The MarR family transcriptional regulator from Bacteria, or the domain of it used here, set a binder a mixed chemical problem. Most of the chosen surface was greasy and rich in aromatic side chains, which called for close nonpolar packing. Charged residues of both signs were scattered through it, so a purely oily binder would have left them unanswered. Both the structures and the binding outcomes below were computed from predictions; nothing was measured in a laboratory.

Target sequence: MCFAVYAAAHAFGRAYRNLLGRHELTYPQYLVLLVLWEQDGLSVKEIGNRLFLDSGTLTPLLKRLEASGRVRRARDRVDERQVSIFLTPAGEALRGELACIPDEAGGLTGLDVQGRKDLLHDLVTLRLGLQAGLIPE

Starting binder, a 67-residue minibinder: SPLTDEQKALIILMLALYIVDKAKESGNPRETFERFLREEGPKFVGPEGQATLAAAKVLFKIWEENQ

Folding the sequences together gives this model.
């Protein structure tokens, strides 16, 4: 059980790393783009909320995406203290280039949408068993 | 807008793997992982953030036990 769960997660992660590496993207950078492809022009806080992260964690990540020309930061015209994140044409073009990644990773690993949900469930279930004295907090 | 369960699972798994891979790629994986949990762990918010940290802990522990 434990090793099989790890092996599945590792294979899934390697597939994504290989596919994203072709575009010089890390996992968190891809997740930011995924959020913006769903809804462009979000604030740093709104992006963080969707990624379950404090906005402070995102700032260095967003600076790297901006430096690589995939996003731009713009002040809100009404409230200049608010900064929104927008896809550039290059960031938008990546949507089409990366649209197949979830299906490709699923095909390579056997972890389609349901398989990914099952894997997460197994990790949480295993945590509860292991936390009964095995894995420190 | 609310995330679907599918979107949450993808985000949680990818973030957990990212955390673990960063630690495994360091010169001192256990110290790096423990420092991350101490310094960045509080920045993971809500039940999904907790699930991300939990998944990362399980994955790291299994990897470490198989070294």
């Amino acid at each position: 059980m434990c090793f099989a769960v790890y092996a599945a997660a590792h294979a899934f992660g390697r597939a994504y790393r290989n596919l994203l590496g072709r575009h010089e993207l890390t996992y968190p950078q891809y997740l930011v783009l995924l959020v913006l492809w769903e809804q462009d022009g979000l604030s740093v806080k709104e992006i963080g909320n969707r990624l379950f992260l404090d906005s402070g964690t995102l700032t260095p990540l967003l600076k790297r995406l901006e430096a690589s020309g995939r996003v731009r930061r713009a002040r809100d015209r009404v409230d200049e203290r608010q900064v929104s994140i927008f896809l550039t044409p290059a960031g938008e073009a990546l949507r089409g280039e990366l649209a197949c990644i979830p299906d490709e990773a699923g095909g390579l690993t056997g972890l389609d949408v349901q398989g990914r949900k099952d894997l997460l469930h197994d990790l949480v279930t295993l945590r509860l068993g292991l936390q009964a004295g095995l894995i420190p907090e | 807008s609310p995330l679907t369960d599918e979107q949450k699972a993808l985000i949680i798994l990818m973030l957990a793997l990212y955390i673990v891979d960063k630690a495994k790629e360091s010169g001192n994986p256990r110290e790096t992982f423990e420092r991350f949990l101490r310094e960045e762990g509080p920045k993971f918010v809500g039940p999904e953030g907790q699930a991300t940290l939990a998944a990362a802990k399980v994955l790291f522990k299994i990897w470490e036990e198989n070294q």

The target's greasy patch ran across several helices and included Tyr6, Phe12, Tyr27, Leu31, Leu120 and Leu123. Beside it lay a loop, Phe52 to Asp54, and charged residues such as Arg17, Glu38 and Arg127. The starting binder had three helices. Helix 1 supplied most of the nonpolar contacts, through residues such as Ile11 and Met14. Lys43 and Val45 made backbone hydrogen bonds with the target's Asp54 and Phe52, and helix 3 packed on the target's Tyr6.

## Design 1: Glu40, helix 2

Asparagine in place of Glu40 vs. the current lead, predicted binding: a large advantage to the current lead, which stayed unchanged. Glu40 had made no steady contact with the target, and the model could not place Asn40 with confidence. The mutation removed a negative charge while keeping a polar side chain, but the contacts do not explain so large a predicted loss.

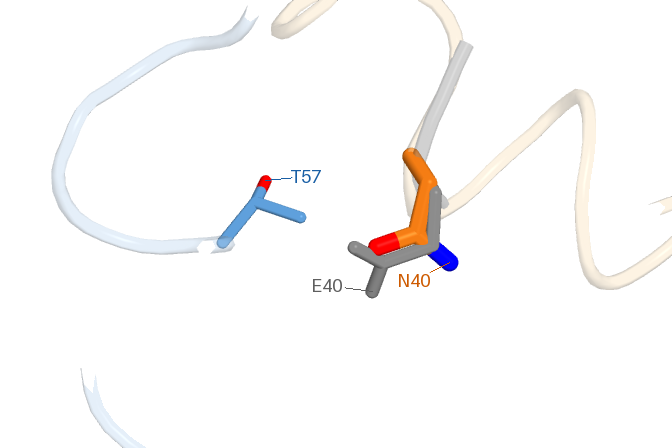
Asparagine (orange) in place of the binder's Glu40 (gray), laid onto the earlier design's pose, with the target's Thr57 in blue. Only one of the repeated predictions is pictured each time, with dashes for its possible hydrogen bonds; the text follows the consensus of the predictions, so the two can differ.

## Design 2: Gln7, helix 1

Logged: lysine in place of Gln7. Predicted affinity for the target improved, and the mutation was carried forward. Gln7 had only grazed the target's Glu38; Lys7 packed against it and formed a salt bridge. Pairing opposite charges probably helped, even though the binder's Glu25 lost its salt bridge with the target's Arg17.

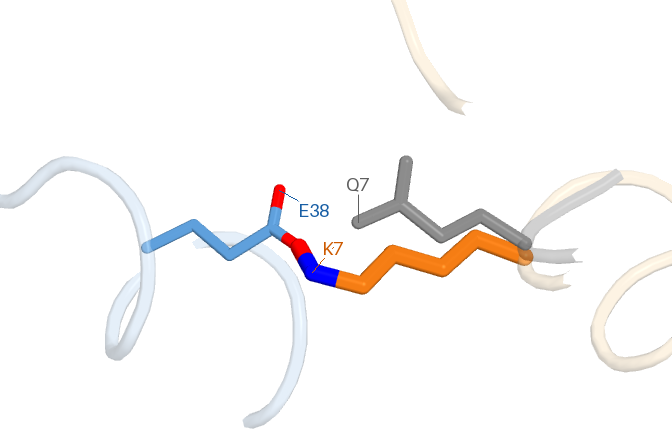
Lysine in place of the binder's Gln7, near the target's Glu38.

## Design 3: Lys43, helix 2

Consider histidine in place of Lys43, which was predicted to improve binding over the current lead and became part of it. Lys43 had packed on the target's Asp54 and shared a backbone-to-backbone hydrogen bond with it. His43 kept both and added another hydrogen bond to Asp54. That extra polar contact with an acidic residue may account for the gain.

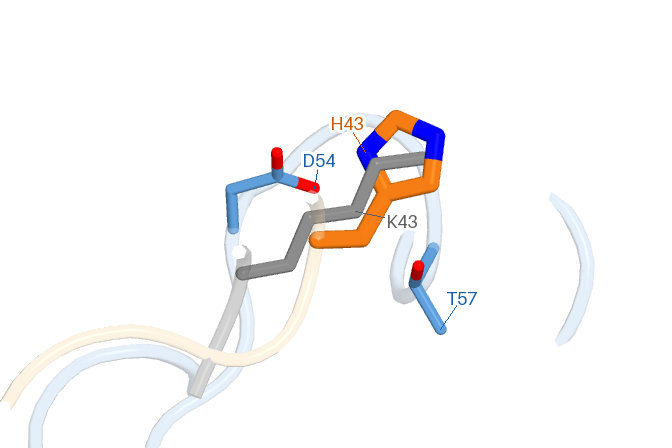
Histidine in place of the binder's Lys43, with the target's Asp54 and Thr57.

## Design 4: Lys57, helix 3

By the model's reckoning, the variant with tryptophan in place of Lys57 was a stronger binder than the current lead, and it took over that role. In the lead, Lys57 had no steady contact with the target. Trp57 packed on the target's Arg127 and Leu130, while Lys7 stopped packing on Glu38 and Asn66 lost Phe3. A large aromatic surface probably suited this mix of a nonpolar side chain and a cationic one.

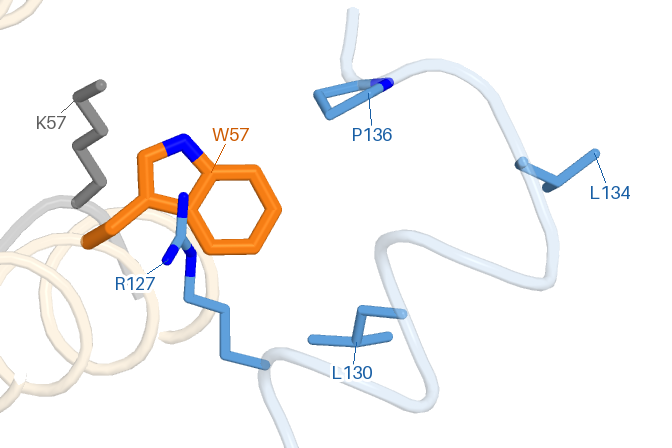
Tryptophan in place of the binder's Lys57, with the target's Arg127, Leu130, Leu134 and Pro136.

## Design 5: Gly27, loop after helix 1

Relative to the current lead, proline in place of Gly27 made the binder a roughly equivalent predicted binder of the target, and the lead was kept. Neither residue had a steady contact with the target. Proline is far more rigid than glycine, but this loop apparently absorbed the change without disturbing the interface.

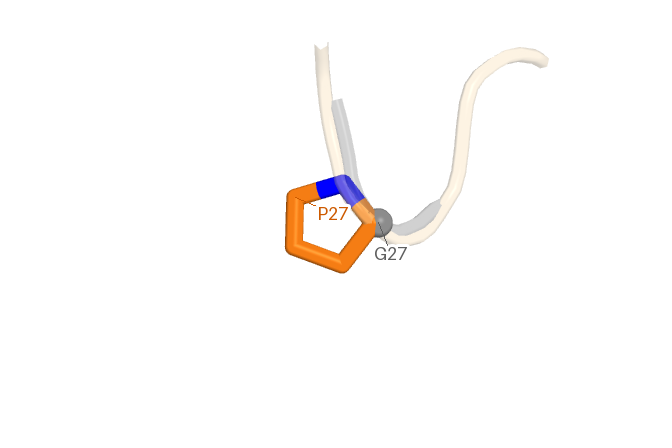
Proline in place of the binder's Gly27, with no target residue close enough to be drawn.

## Design 6: Lys22, helix 1

Glutamine in place of Lys22 vs. the current lead, predicted binding: about a tie, so the mutation was not carried forward. Neither side chain touched the target steadily. Elsewhere, Asn66 packed on the target's Phe3 again, while Glu65 came near Glu137, which carries the same charge. Losing a positive charge at a position away from the interface seemed to matter little.

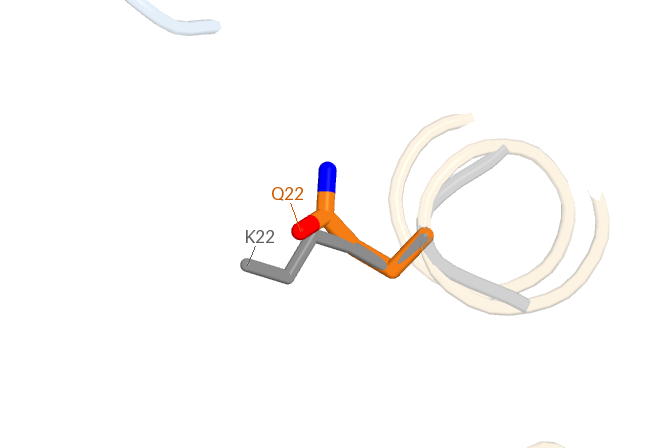
Glutamine in place of the binder's Lys22, with no target residue close enough to be drawn.

## Design 7: Ser1, Thr4, Arg30 and Trp63

Logged: tyrosine in place of Ser1, asparagine in place of Thr4, tyrosine in place of Arg30 and valine in place of Trp63. Predicted affinity for the target worsened greatly, and the lead stood. Residue 1 only grazed the target's Glu38 before and after, and residues 4 and 30 had no steady contact in either design. Val63 still packed on Tyr6, as Trp63 had, but Leu59 lost Tyr6 and Leu10 lost Tyr16. The smaller side chain at 63 may have weakened the packing, though the four mutations cannot be separated.

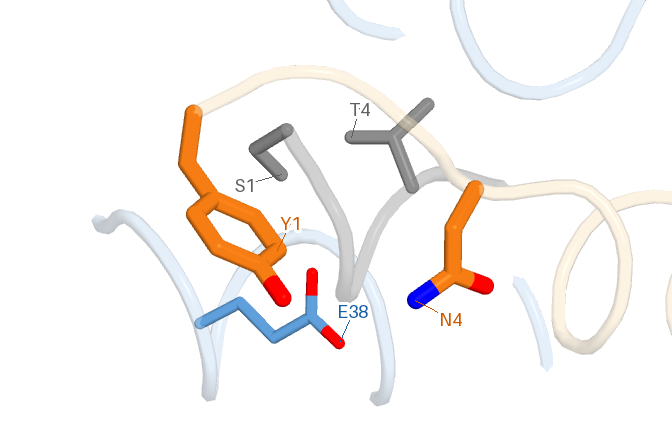
Tyrosine in place of Ser1 and asparagine in place of Thr4 on the binder, with the old binder laid onto the new pose and the target's Glu38 shown.

## Design 8: Leu15, helix 1

Consider isoleucine in place of Leu15, which was predicted to worsen binding; the lead was retained. Leu15 had packed on the target's Pro28 and Leu31. Ile15 kept Leu31 but lost Pro28, and the neighboring Leu10 lost Pro102. The two side chains are equally greasy, so the difference in shape was the likelier cause.

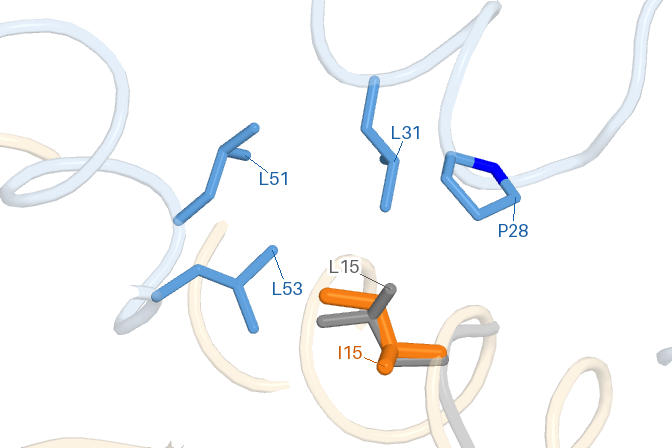
Isoleucine in place of the binder's Leu15, with the target's Pro28, Leu31, Leu51 and Leu53.

## Design 9: Ile11, helix 1

By the model's reckoning, the variant with glutamine in place of Ile11 was a far weaker binder than the current lead, which remained in place. Ile11 had packed on the target's Leu31, Leu51 and Phe52. Gln11 could not be placed with confidence. A polar amide was probably a poor substitute for a nonpolar side chain in such greasy surroundings.

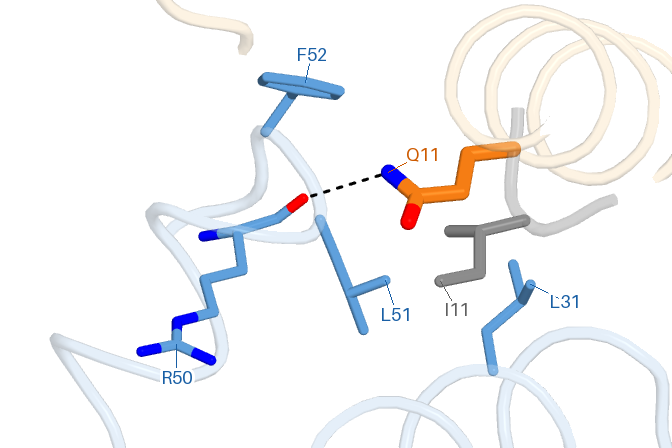
Glutamine in place of the binder's Ile11, with the target's Leu31, Arg50, Leu51 and Phe52.

## Design 10: Leu15, Tyr18, Val58 and Trp63

Relative to the current lead, valine in place of Leu15, alanine in place of Tyr18, asparagine in place of Val58 and phenylalanine in place of Trp63 together made the binder a much poorer predicted binder of the target. None was kept. Val15 only grazed Leu31, and Asn58 only grazed Leu130, where Val58 had packed on Leu123, Leu126 and Arg127. Phe63 lost Tyr6, while Ala18 still reached Tyr27 and Pro28. Lost nonpolar contact was the likely common thread, but no single mutation can be blamed.

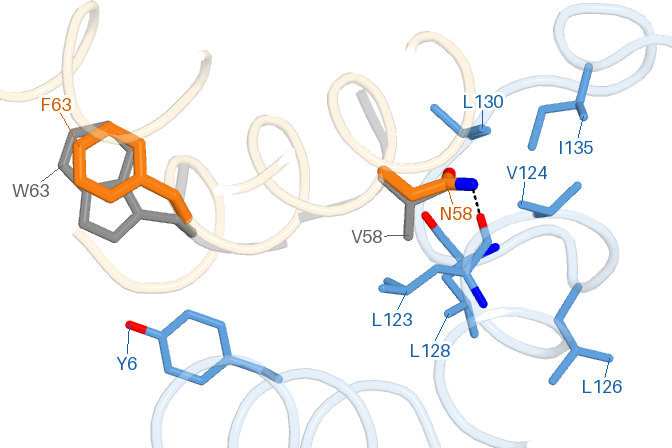
Asparagine in place of Val58 and phenylalanine in place of Trp63 on the binder, with target residues including Tyr6, Leu123, Leu126 and Leu130.

## Design 11: Ile12, helix 1

Aspartate in place of Ile12 vs. the current lead, predicted binding: a large advantage to the current lead, which went on unchanged. Ile12 had packed on the target's Phe52 and Leu120, and Asp12 had no confident placement. Setting a negative charge against two nonpolar side chains was probably costly.

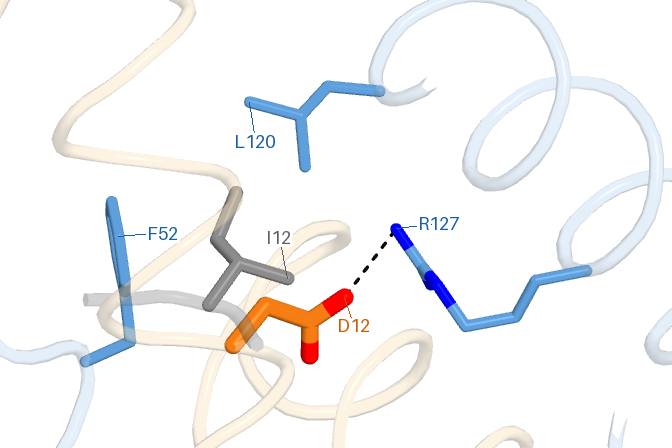
Aspartate in place of the binder's Ile12, with the target's Phe52, Leu120 and Arg127.

## Design 12: Val58, helix 3

Logged: phenylalanine in place of Val58. Predicted affinity for the target worsened, and valine stayed. Val58 had packed on Leu123, Leu126 and Arg127; Phe58 kept Leu126 and reached Cys2, but lost the other two. Contacts shifted in helix 1 as well, with Leu10 losing Pro102 and Arg116. The larger ring was probably too bulky for this spot, despite being nonpolar.

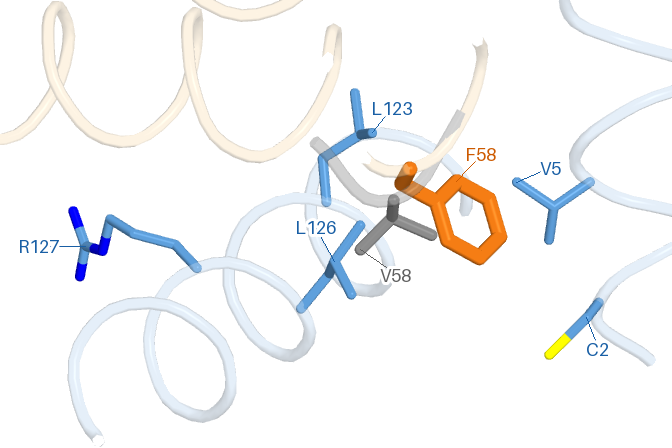
Phenylalanine in place of the binder's Val58, with the target's Cys2, Val5, Leu123, Leu126 and Arg127.

## Design 13: Lys22, Lys24, Phe44 and Lys61

Consider glutamine in place of both Lys22 and Lys24, histidine in place of Phe44 and glutamate in place of Lys61, a set predicted to improve binding. All four joined the lead. Gln24 formed a hydrogen bond to the target's Tyr6, which Lys24 had only grazed, and His44 still packed on Leu53. Residues 22 and 61 had no steady contact before or after. The new polar contact at 24 may have contributed, but the gain belongs to the set.

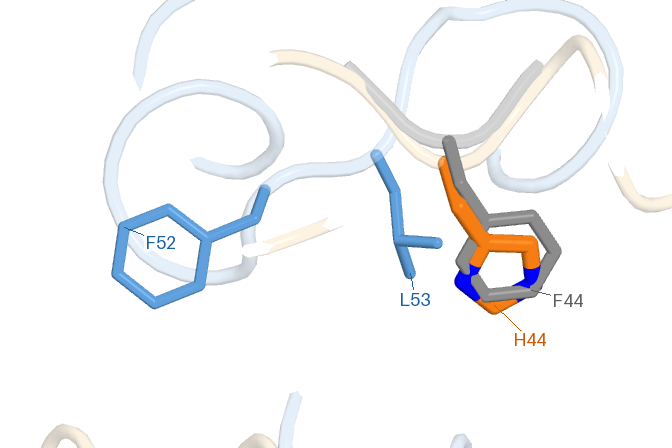
Histidine in place of the binder's Phe44, with the target's Phe52 and Leu53.

## Design 14: Met14, helix 1

By the model's reckoning, the variant with glutamate in place of Met14 was a far weaker binder than the current lead, and methionine was retained. Met14 had packed on the target's Tyr16, Tyr27, Tyr30 and Leu31. Glu14 kept only Tyr27 from that group and touched Phe12. A charged side chain was probably ill suited to this aromatic pocket.

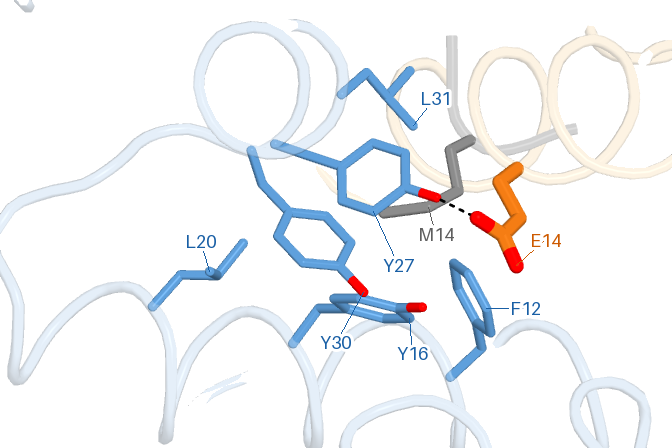
Glutamate in place of the binder's Met14, with target residues including Phe12, Tyr16, Tyr27, Tyr30 and Leu31.

## Design 15: Ile62, helix 3

Relative to the current lead, threonine in place of Ile62 made the binder a roughly equivalent predicted binder of the target, and the lead was not changed. Ile62 had packed on Cys2 and Tyr6; Thr62 packed on Met1 and Tyr6. Threonine is smaller and more polar, but keeping Tyr6 may have been enough.

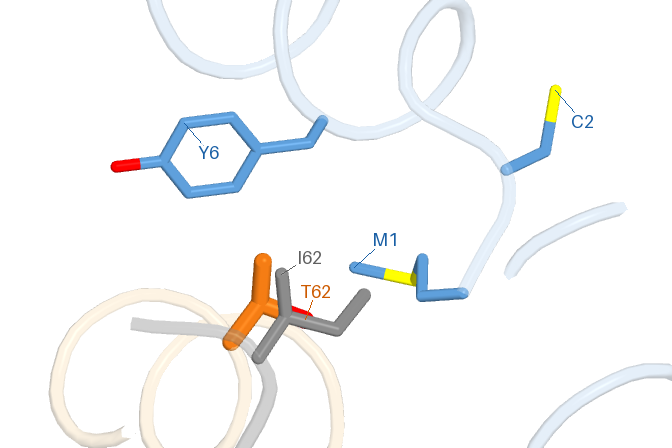
Threonine in place of the binder's Ile62, with the target's Met1, Cys2 and Tyr6.

## Design 16: Lys8, Pro42, Val45 and Leu59

Isoleucine in place of Lys8, glutamine in place of Pro42, threonine in place of Val45 and phenylalanine in place of Leu59 vs. the current lead, predicted binding: a large advantage to the current lead. None of the new residues could be placed with confidence. Lys8 had packed on Phe52, Val45 on the Phe52 to Asp54 loop, and Leu59 on Tyr6, Ala9 and Leu123. Several contacts were put at risk at once, so the loss cannot be assigned to one mutation.

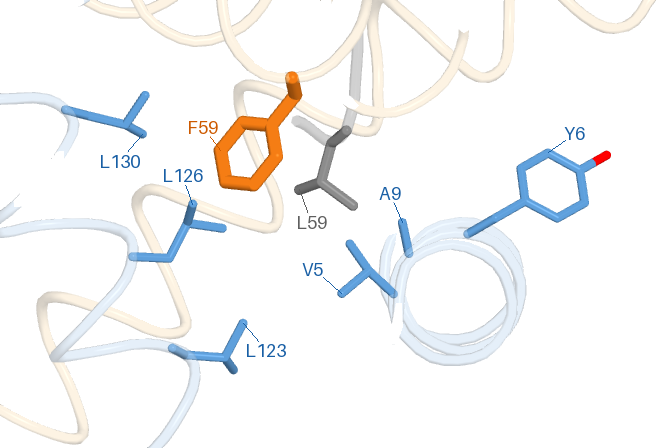
Phenylalanine in place of the binder's Leu59, with target residues including Tyr6, Ala9, Leu123 and Leu126.

## The resulting design

The lead after design 13 was the overall best, and its predicted binding was far better than the starting binder's.

Final binder: SPLTDEKKALIILMLALYIVDQAQESGNPRETFERFLREEGPHHVGPEGQATLAAAWVLFEIWEENQ

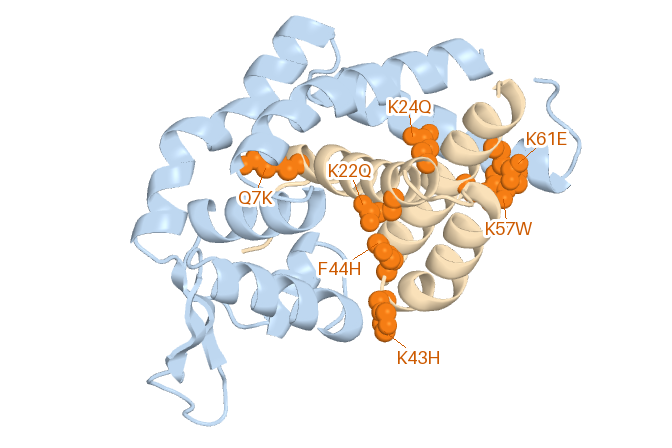
The whole final complex, with the target in pale blue, the binder in pale orange and the side chains that differ from the start as orange spheres.

## What this target wants from a binder

The predictions favored a helix 1 with a continuous nonpolar face. Ile11, Ile12 and Met14 each fared much worse when replaced by a polar or charged residue, so those positions should stay greasy. Leu15 needed its own shape, since even isoleucine was predicted to be weaker. On helix 3, Val58 suited its spot better than bulkier phenylalanine, and Trp57 was favored over lysine beside Arg127 and Leu130. Position 62 was more forgiving, accepting threonine about as well as isoleucine.

Polar residues paid off at the edges, where they had a partner: Lys7 for Glu38 and His43 for Asp54. Gln24, with its hydrogen bond to Tyr6, is worth keeping, though it was tested only as part of a set. Glu40 should also stay, for reasons the contacts left unclear. Leu59, Trp63 and Val45 deserve caution, because they were changed only within groups that did much worse. Positions 22 and 27, away from the interface, tolerated the single mutations tried and offer room for other needs.